The target is the helicase BlpT from Enterococcus, or possibly one domain of it, and the binder is a nanobody.

Target sequence: MSEMKLGIRYLEELQKAFSHRLLQTSDEIKFAESLKDCLKQVKQQEKVDNRYYISFERFYQQASLLIGLSTLQLSDEEKQDWLAFRKWHEEVVKPNLHLYGPVII

Starting nanobody: QVQLVESGGGLVQPGGSLRLSCAASGSISSFVEMGWYRQAPGEQRESVASMDRDGDTEYADSVKGRFTISRDNAKNTVALQMNSLKPEDTAVYYCHAFRIKRGKEYNYWGQGTQVTVSS

Computed backbone of the complex, before any changes:
């Protein structure tokens, strides 16, 4: 397994776990849509470049905001998948992210 | 629990072909990667070929152009077509599957099937 693809696999598991929810709040809907968009973008890319890393960073920032505001609480399974993704993101994405600073829109 | 069962090994002459098959007890779509490893006597187990969930493949340099990994979702199997076999391909071949669940990594192995390439 390519190390560059592990993040995709953790997000696939996160998406599977999150799909068991009845999406009722705007935060749940935003989280699910941001995750879906991230997976679609990174799977369509044929090469690992800055666009690949930016796609993960965009989801990471959106998800971190929703979780950090405490209006979205992850289940135990979701949290395990999220933490695995977050560790991978810190070890693989952050060091390779060029021309991009932390910007929350 | 996951069970992987290899078949198709045997004795073949140099230049010959064999097709290995690996049947899984559960849906192979649940694995993020499946592949083949081999181990010759006195050597370390080495990766031969792999295919991930997206269909991307990787091959050891020593087998590129001769071996082809494929997946049959209907039969729930992963196969290794081995052409132009050489004596150095003699080894026990192991099916391998990789799964991620709840942030943890799981590796599953078959029992192995012997491939012998000899005159």
């Amino acid at each position: 397994m390519s190390e560059m693809k592990l993040g995709i696999r953790y997000l696939e598991e996160l998406q599977k776990a999150f799909s068991h929810r009845l999406l009722q709040t705007s935060d749940e809907i935003k989280f699910a849509e941001s995750l879906k968009d991230c997976l679609k973008q990174v799977k369509q890319q044929e090469k690992v470049d800055n666009r690949y890393y930016i796609s993960f960073e965009r989801f990471y920032q959106q998800a971190s905001l929703l979780i950090g505001l405490s209006t979205l609480q992850l289940s135990d399974e979701e949290k395990q998948d999220w933490l695995a993704f977050r560790k991978w993101h810190e070890e693989v994405v952050k060091p390779n992210l060029h021309l991009y600073g932390p910007v929350i829109i | 629990q996951v069970q992987l069962v290899e078949s198709g090994g045997g004795l073949v002459q140099p230049g010959g072909s064999l097709r290995l098959s690996c049947a899984a007890s559960g849906s192979i779509s649940s694995f993020v990667e499946m592949g083949w490893y081999r181990q010759a006597p006195g050597e370390q187990r080495e990766s031969v070929a792999s295919m991930d969930r997206d269909g991307d493949t990787e091959y050891a340099d020593s087998v590129k152009g001769r071996f082809t990994i494929s997946r049959d979702n209907a039969k729930n199997t992963v196969a290794l077509q081995m052409n132009s076999l050489k004596p150095e391909d003699t080894a026990v071949y192991y099916c391998h599957a990789f799964r991620i669940k709840r942030g943890k990594e799981y590796n599953y192995w078959g029992q192995g099937t012997q491939v012998t390439v000899s005159s």

The site takes in the target's N-terminal M1 and S2, a helical stretch bearing K5, L6, R9, Y10 and E13, and a second helical patch with E77, Q80, D81 and A84. Every structure and binding outcome here is computed, and none is measured. All mutations are in the nanobody, which is numbered sequentially rather than by an antibody scheme. Each trial modifies the template, meaning the best design so far, and is compared with it.

## Trial 1: V32E/D52Q/R53Y

V32 in CDR1 rests against target M1 and R9. In CDR2, D52 forms salt bridges with target K5 and R9, and R53 with target E12. For mutant V32E/D52Q/R53Y, predicted binding is greatly diminished. No reliable pose emerges. Losing both charge pairing and a hydrophobic contact could explain this, but the mutations cannot be judged separately.

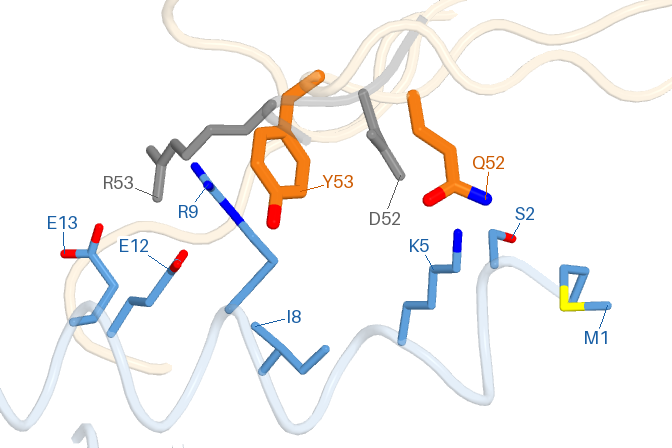
R53Y and D52Q near target M1, K5, R9 and E12, with old side chains gray, new ones orange and target residues blue. Here and below, any dashes link polar atoms that lie close in one sampled model; the discussion ignores those that don't recur across predictions.

## Trial 2: E105Q

E105 in CDR3 hydrogen-bonds to target Y10. E105Q is expected to improve binding, and it enters the template. Glutamine keeps the hydrogen bond, so the contacts alone do not explain the gain. A neutral amide may be easier than a carboxylate to place against a surface that carries acidic residues of its own.

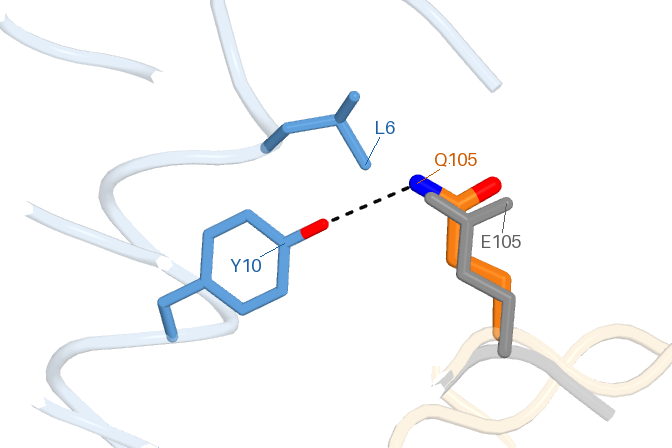
E105Q with target L6 and Y10.

## Trial 3: E33Y/F98Y/R102Q

E33 in CDR1 lies against target M1 and hydrogen-bonds to its backbone. In CDR3, F98 contacts target M1 and L6, while R102 lies along target E77 and Q80, with a salt bridge to the former and a hydrogen bond to the latter. Applied to this binder, E33Y/F98Y/R102Q is predicted to be highly detrimental. The nanobody cannot be placed with confidence. Crowding around target M1 is one possible cause, and the lost positive charge is another.

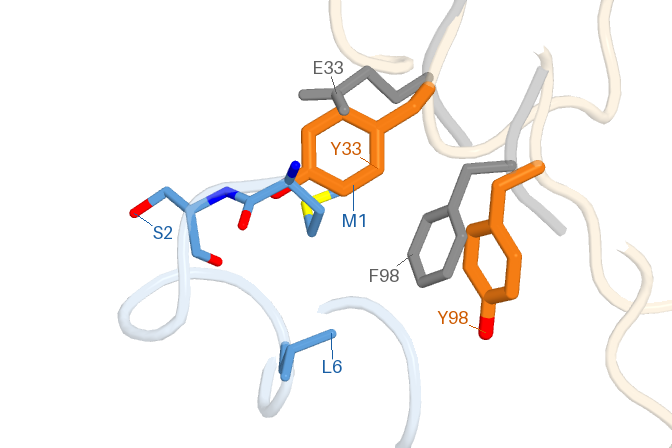
E33Y and F98Y, overlaid on the template's pose, with target M1, S2 and L6.

## Trial 4: E33D/R53I/F98L

E33 and F98 both contact target M1, and F98 also reaches target L6. R53 pairs with target E12 but sits near the like-charged target R9. Swapping in E33D/R53I/F98L should leave the nanobody a stronger binder, and all three mutations carry forward.

D33 keeps the contacts of E33, while I53 only grazes target R9 and L98 only grazes target M1. Elsewhere, D52 gives up its salt bridge to target R9 and settles against target M1, E58 hydrogen-bonds to the backbone of target S2, and K101 pairs with target E13. Smaller side chains may let the target's N-terminus seat better, though no single mutation can be credited.

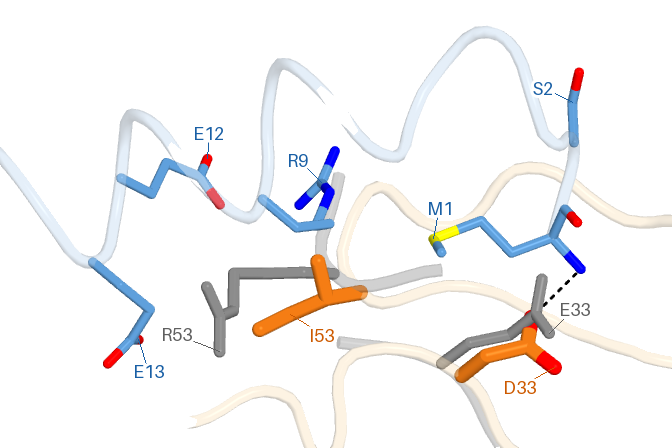
E33D and R53I with target M1, S2, R9, E12 and E13.

## Trial 5: D33E/I53F/Q105E

D33 holds the backbone of target M1, I53 brushes target R9, and Q105 hydrogen-bonds to target Y10. The D33E/I53F/Q105E substitutions sharply reduce predicted affinity. The modelled complex is too uncertain to read. Q105E undoes the gain of trial 2 and probably contributes, while the cost of the larger residues at 33 and 53 is unresolved.

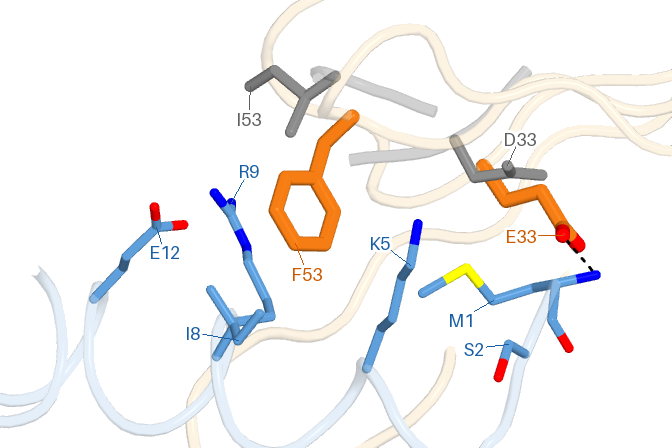
I53F and D33E near target M1, S2, K5, R9 and E12.

## Trial 6: D54P

D54 in CDR2 forms salt bridges with target K5 and R9. Mutant D54P shows greatly diminished binding in the prediction. Proline makes only slight contact with target R9. D52 picks up a salt bridge to that arginine but leaves target M1, D33 loses its hydrogen bond, and K101 parts from target E13. The acid at 54 appears to anchor the loop, although proline's rigid backbone may add to the damage.

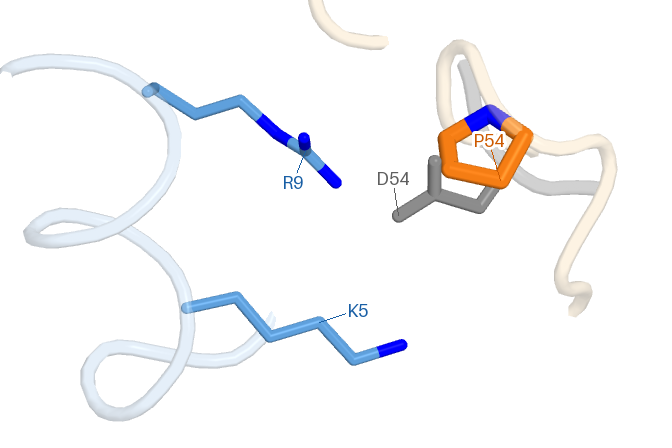
D54P with target K5 and R9.

## Trial 7: D54S/D56T/Q105E

D54 pairs with target K5 and R9, its CDR2 neighbour D56 with target K5, and Q105 bonds to target Y10. D54S/D56T/Q105E is expected to weaken binding severely. No dependable binding mode is found. Serine and threonine can hydrogen-bond but cannot balance the target's positive charge, which probably compounds the cost of Q105E.

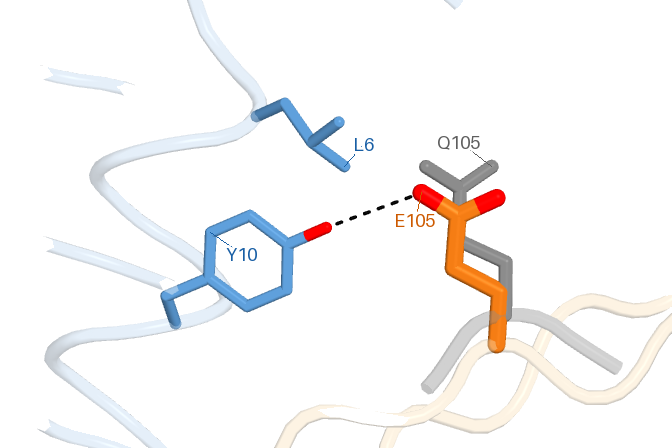
Q105E with target L6 and Y10.

## Trial 8: K101R

K101 in CDR3 forms a salt bridge with target E13. Applied to this binder, K101R is predicted to be roughly neutral, and the template keeps lysine. Arginine retains the charge yet only skims target E13, suggesting that this salt bridge is not essential.

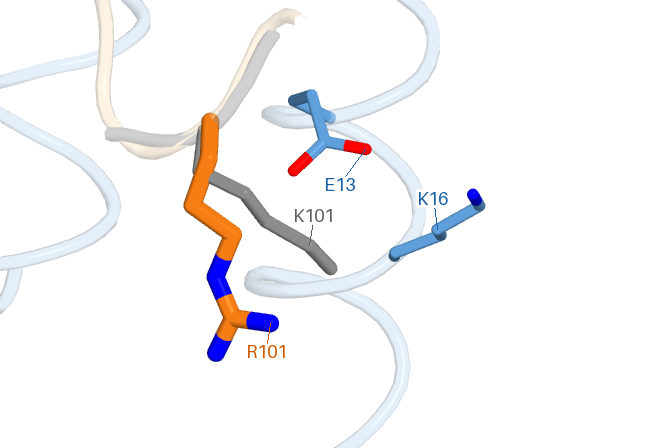
K101R with target E13 and K16.

## Trial 9: K101P

The same lysine, paired with target E13, now becomes proline. Swapping in K101P should leave the nanobody a much weaker binder. Proline hardly reaches target E13, and neighbouring R102 loses its salt bridge to target E77, while D52 gains one to target R9. Since arginine also gives up the pairing with target E13 at little cost, the likelier causes are a constrained CDR3 backbone or the missing positive charge.

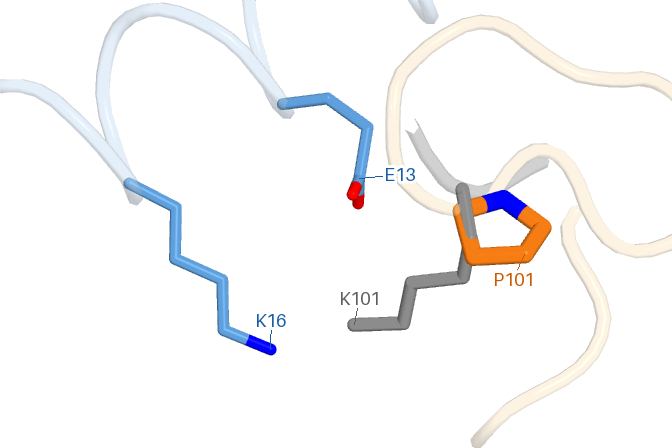
K101P with target E13 and K16.

## Trial 10: V32W/D33Y/R102I

V32 contacts target M1 and R9, and D33 binds target M1. R102 lies along target E77 and Q80, pairing with E77 and making a backbone hydrogen bond with target D81. The V32W/D33Y/R102I substitutions greatly reduce computed affinity. The pose is left undetermined. Large aromatics may not fit beside target M1, and isoleucine seems a poor match for the acidic patch.

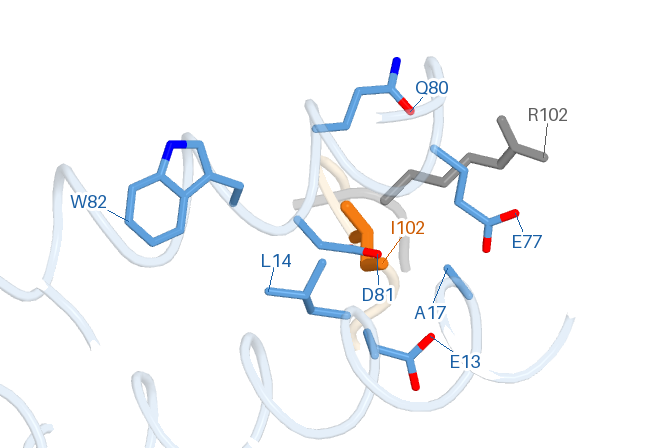
R102I, overlaid on the template's pose, near target E13, E77, Q80 and D81.

## Trial 11: D54G/L98G/I100N

D54 pairs with target K5 and R9, L98 lightly touches target M1, and I100 in CDR3 sits against target R9 and Y10. For mutant D54G/L98G/I100N, modelled binding is severely diminished. No trustworthy complex results. Charge pairing and hydrophobic surface are removed together, and the glycines may also loosen the loops.

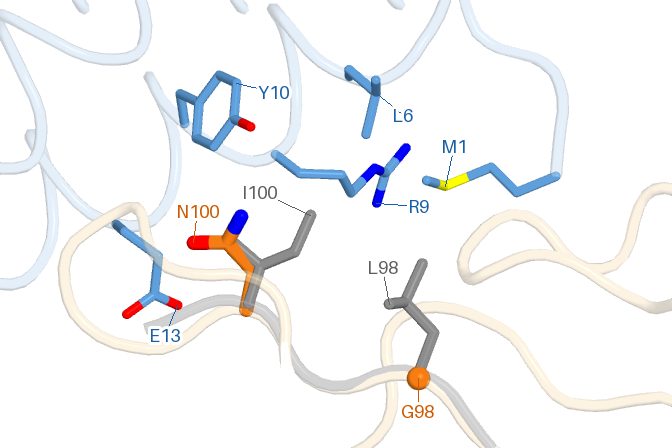
I100N and L98G, overlaid on the template's pose, with target M1, L6, R9, Y10 and E13.

## Trial 12: M34V/I53R/E58D

M34 in CDR1 has no persistent contact with the target, and I53 grazes target R9. E58 in CDR2 touches target M1 and bonds to the backbone of target S2. M34V/I53R/E58D is expected to leave binding about as is, so the template stands.

V34 and the shorter D58 make no lasting target contact. R53 regains its salt bridge to target E12, along with its unfavourable closeness to target R9. D52 also pairs with target R9, and R102 loses its backbone bond with target D81. Gains and losses may cancel, and neither I53 nor E58 looks indispensable.

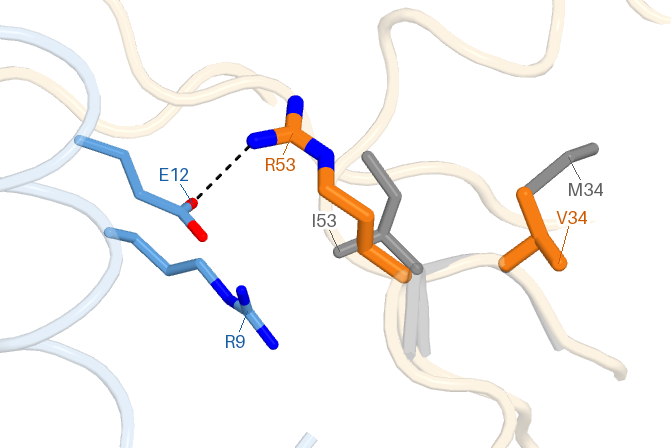
I53R and M34V, shown with target R9 and E12.

## Trial 13: Q105Y

Q105 hydrogen-bonds to target Y10. Applied to this binder, Q105Y is predicted to be strongly detrimental. Tyrosine lies against target L6 instead, and G103 in CDR3 loses its backbone hydrogen bond to target D81. The ring may displace the loop, with the new hydrophobic contact failing to repay the lost polar ones.

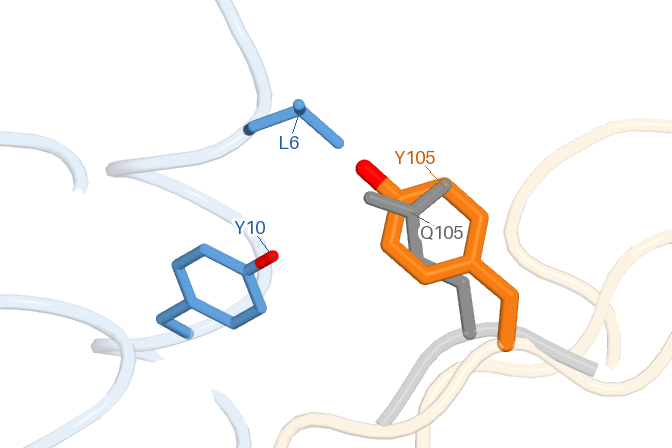
Q105Y with target L6 and Y10.

## Trial 14: D33E/D54L/K101R

D33 binds target M1, D54 pairs with target K5 and R9, and K101 pairs with target E13. Swapping in D33E/D54L/K101R should make the nanobody a far weaker binder. Its placement on the target is uncertain. K101R is tolerated alone, so suspicion falls on the uncharged leucine facing basic residues, possibly together with D33E.

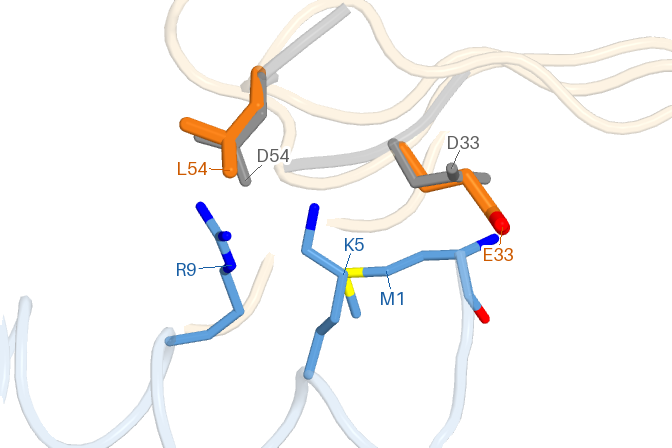
D54L and D33E, overlaid on the template's pose, with target M1, K5 and R9.

## Trial 15: I100A

I100 rests on target R9 and Y10. The I100A substitution drastically reduces predicted affinity. This mutation alone leaves the nanobody without a well-defined pose. Alanine is probably too small to cover the tyrosine ring and the aliphatic part of the arginine, which points to this hydrophobic contact as an anchor.

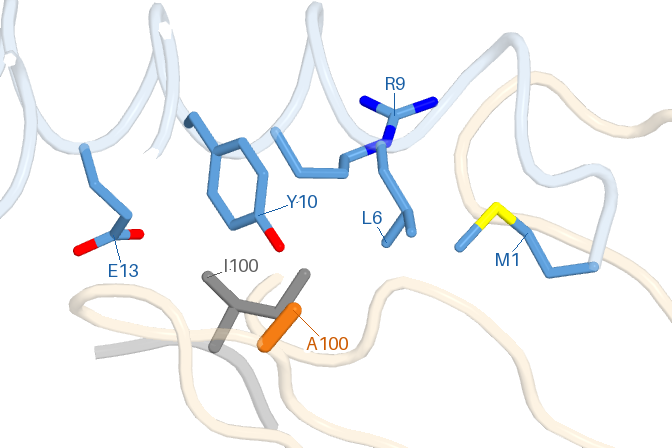
I100A with target M1, L6, R9, Y10 and E13.

## Trial 16: D33M/D54S/I100T

D33 bonds to target M1, D54 pairs with target K5 and R9, and I100 contacts target R9 and Y10. Mutant D33M/D54S/I100T has greatly diminished predicted binding. No convincing arrangement appears. Threonine keeps isoleucine's branching but is smaller and polar, and both acids are gone, so several causes are plausible.

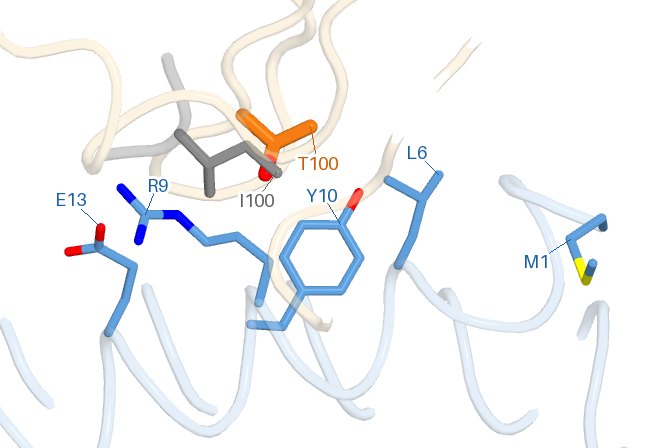
I100T with target M1, L6, R9, Y10 and E13.

## Trial 17: D33R/S50N/G103D

D33 binds target M1, S50 in CDR2 just reaches that residue, and the backbone of G103 hydrogen-bonds to target D81. D33R/S50N/G103D is expected to weaken binding greatly. The prediction does not settle on a pose. Arginine may crowd the target's N-terminus, and aspartate at 103 could repel target D81 or strain the loop.

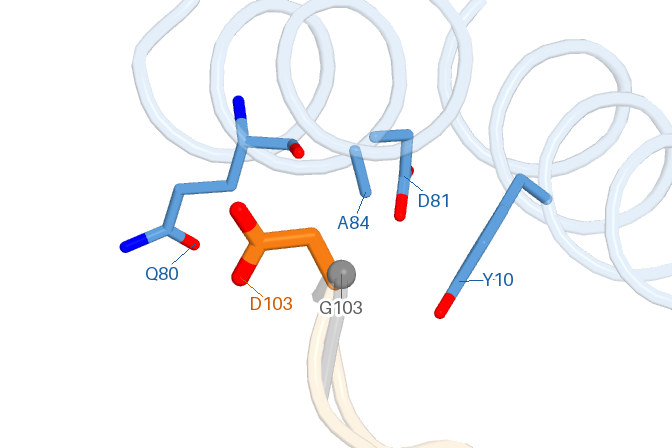
G103D, overlaid on the template's pose, with target Y10, Q80, D81 and A84.

## Trial 18: R102K

R102 lies along target E77 and Q80, with a salt bridge to E77 and a backbone hydrogen bond with target D81. Applied to this binder, R102K is predicted to be about neutral, and arginine stays. Lysine keeps the packing but neither polar link. A long, positively charged side chain against this patch may be sufficient.

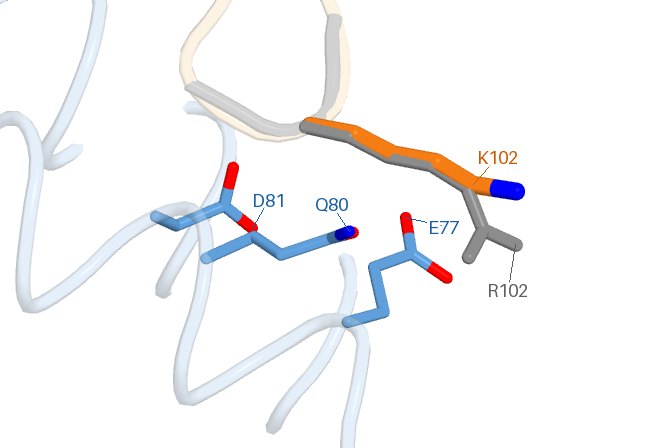
R102K with target E77, Q80 and D81.

## Trial 19: I100F

I100 sits on target R9 and Y10. Swapping in I100F should leave the nanobody a weaker binder, though the loss is smaller than with alanine. Phenylalanine spreads across target M1, L6, R9, Y10 and E13. R102 gains a backbone hydrogen bond with target E13 and a salt bridge to target D81, and D52 pairs with target R9. However, D33 and D52 both lose hold of target M1. The ring seems to wedge the N-terminus away from them, at a cost that outweighs the added contacts.

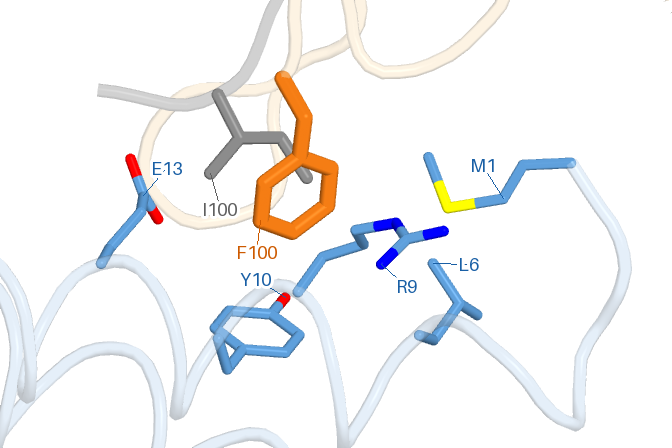
I100F with target M1, L6, R9, Y10 and E13.

## What the target favors

The best design overall comes from trial 4 and carries E33D/R53I/F98L/E105Q. It is predicted to bind far better than the starting nanobody, with a confidently modelled interface.

Final nanobody: QVQLVESGGGLVQPGGSLRLSCAASGSISSFVDMGWYRQAPGEQRESVASMDIDGDTEYADSVKGRFTISRDNAKNTVALQMNSLKPEDTAVYYCHALRIKRGKQYNYWGQGTQVTVSS

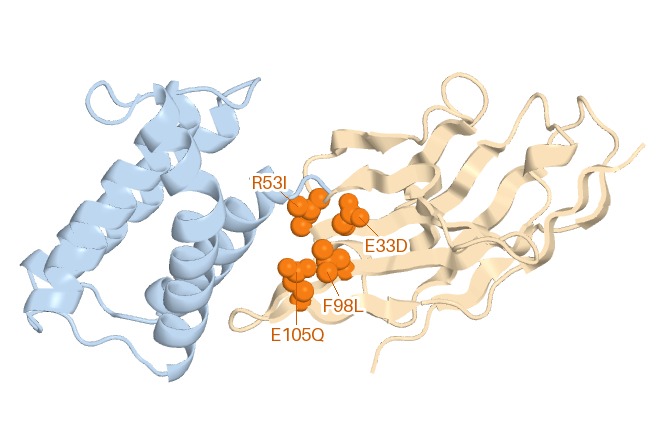
The whole final complex, with the target pale blue, the binder pale orange and side chains that differ from the start as orange spheres.

The predictions favor an acidic CDR2, with D52, D54 and D56 meeting target K5 and D54 also engaging target R9. Every variant lacking D54 does much worse, although only proline is tested alone. Around the target's N-terminus, they favor compact V32 and D33 against target M1, supported by D52 and E58. Larger residues at 32 and 33 fare poorly in the trials, but always alongside other mutations.

In CDR3, the favored residue at 100 is a medium-sized hydrophobe against target R9 and Y10, with isoleucine ahead of both alanine and phenylalanine. Position 105 prefers glutamine, a neutral hydrogen-bonding partner for target Y10, over glutamate or tyrosine. Lysine or arginine serves at either 101 or 102, facing target E13 and E77 respectively, and G103 supplies a backbone bond to target D81.

The predictions argue against proline at 54 or 101, against stripping acids from CDR2, and against added bulk that gains contacts at the expense of the hold on target M1 or the hydrogen bond to target Y10.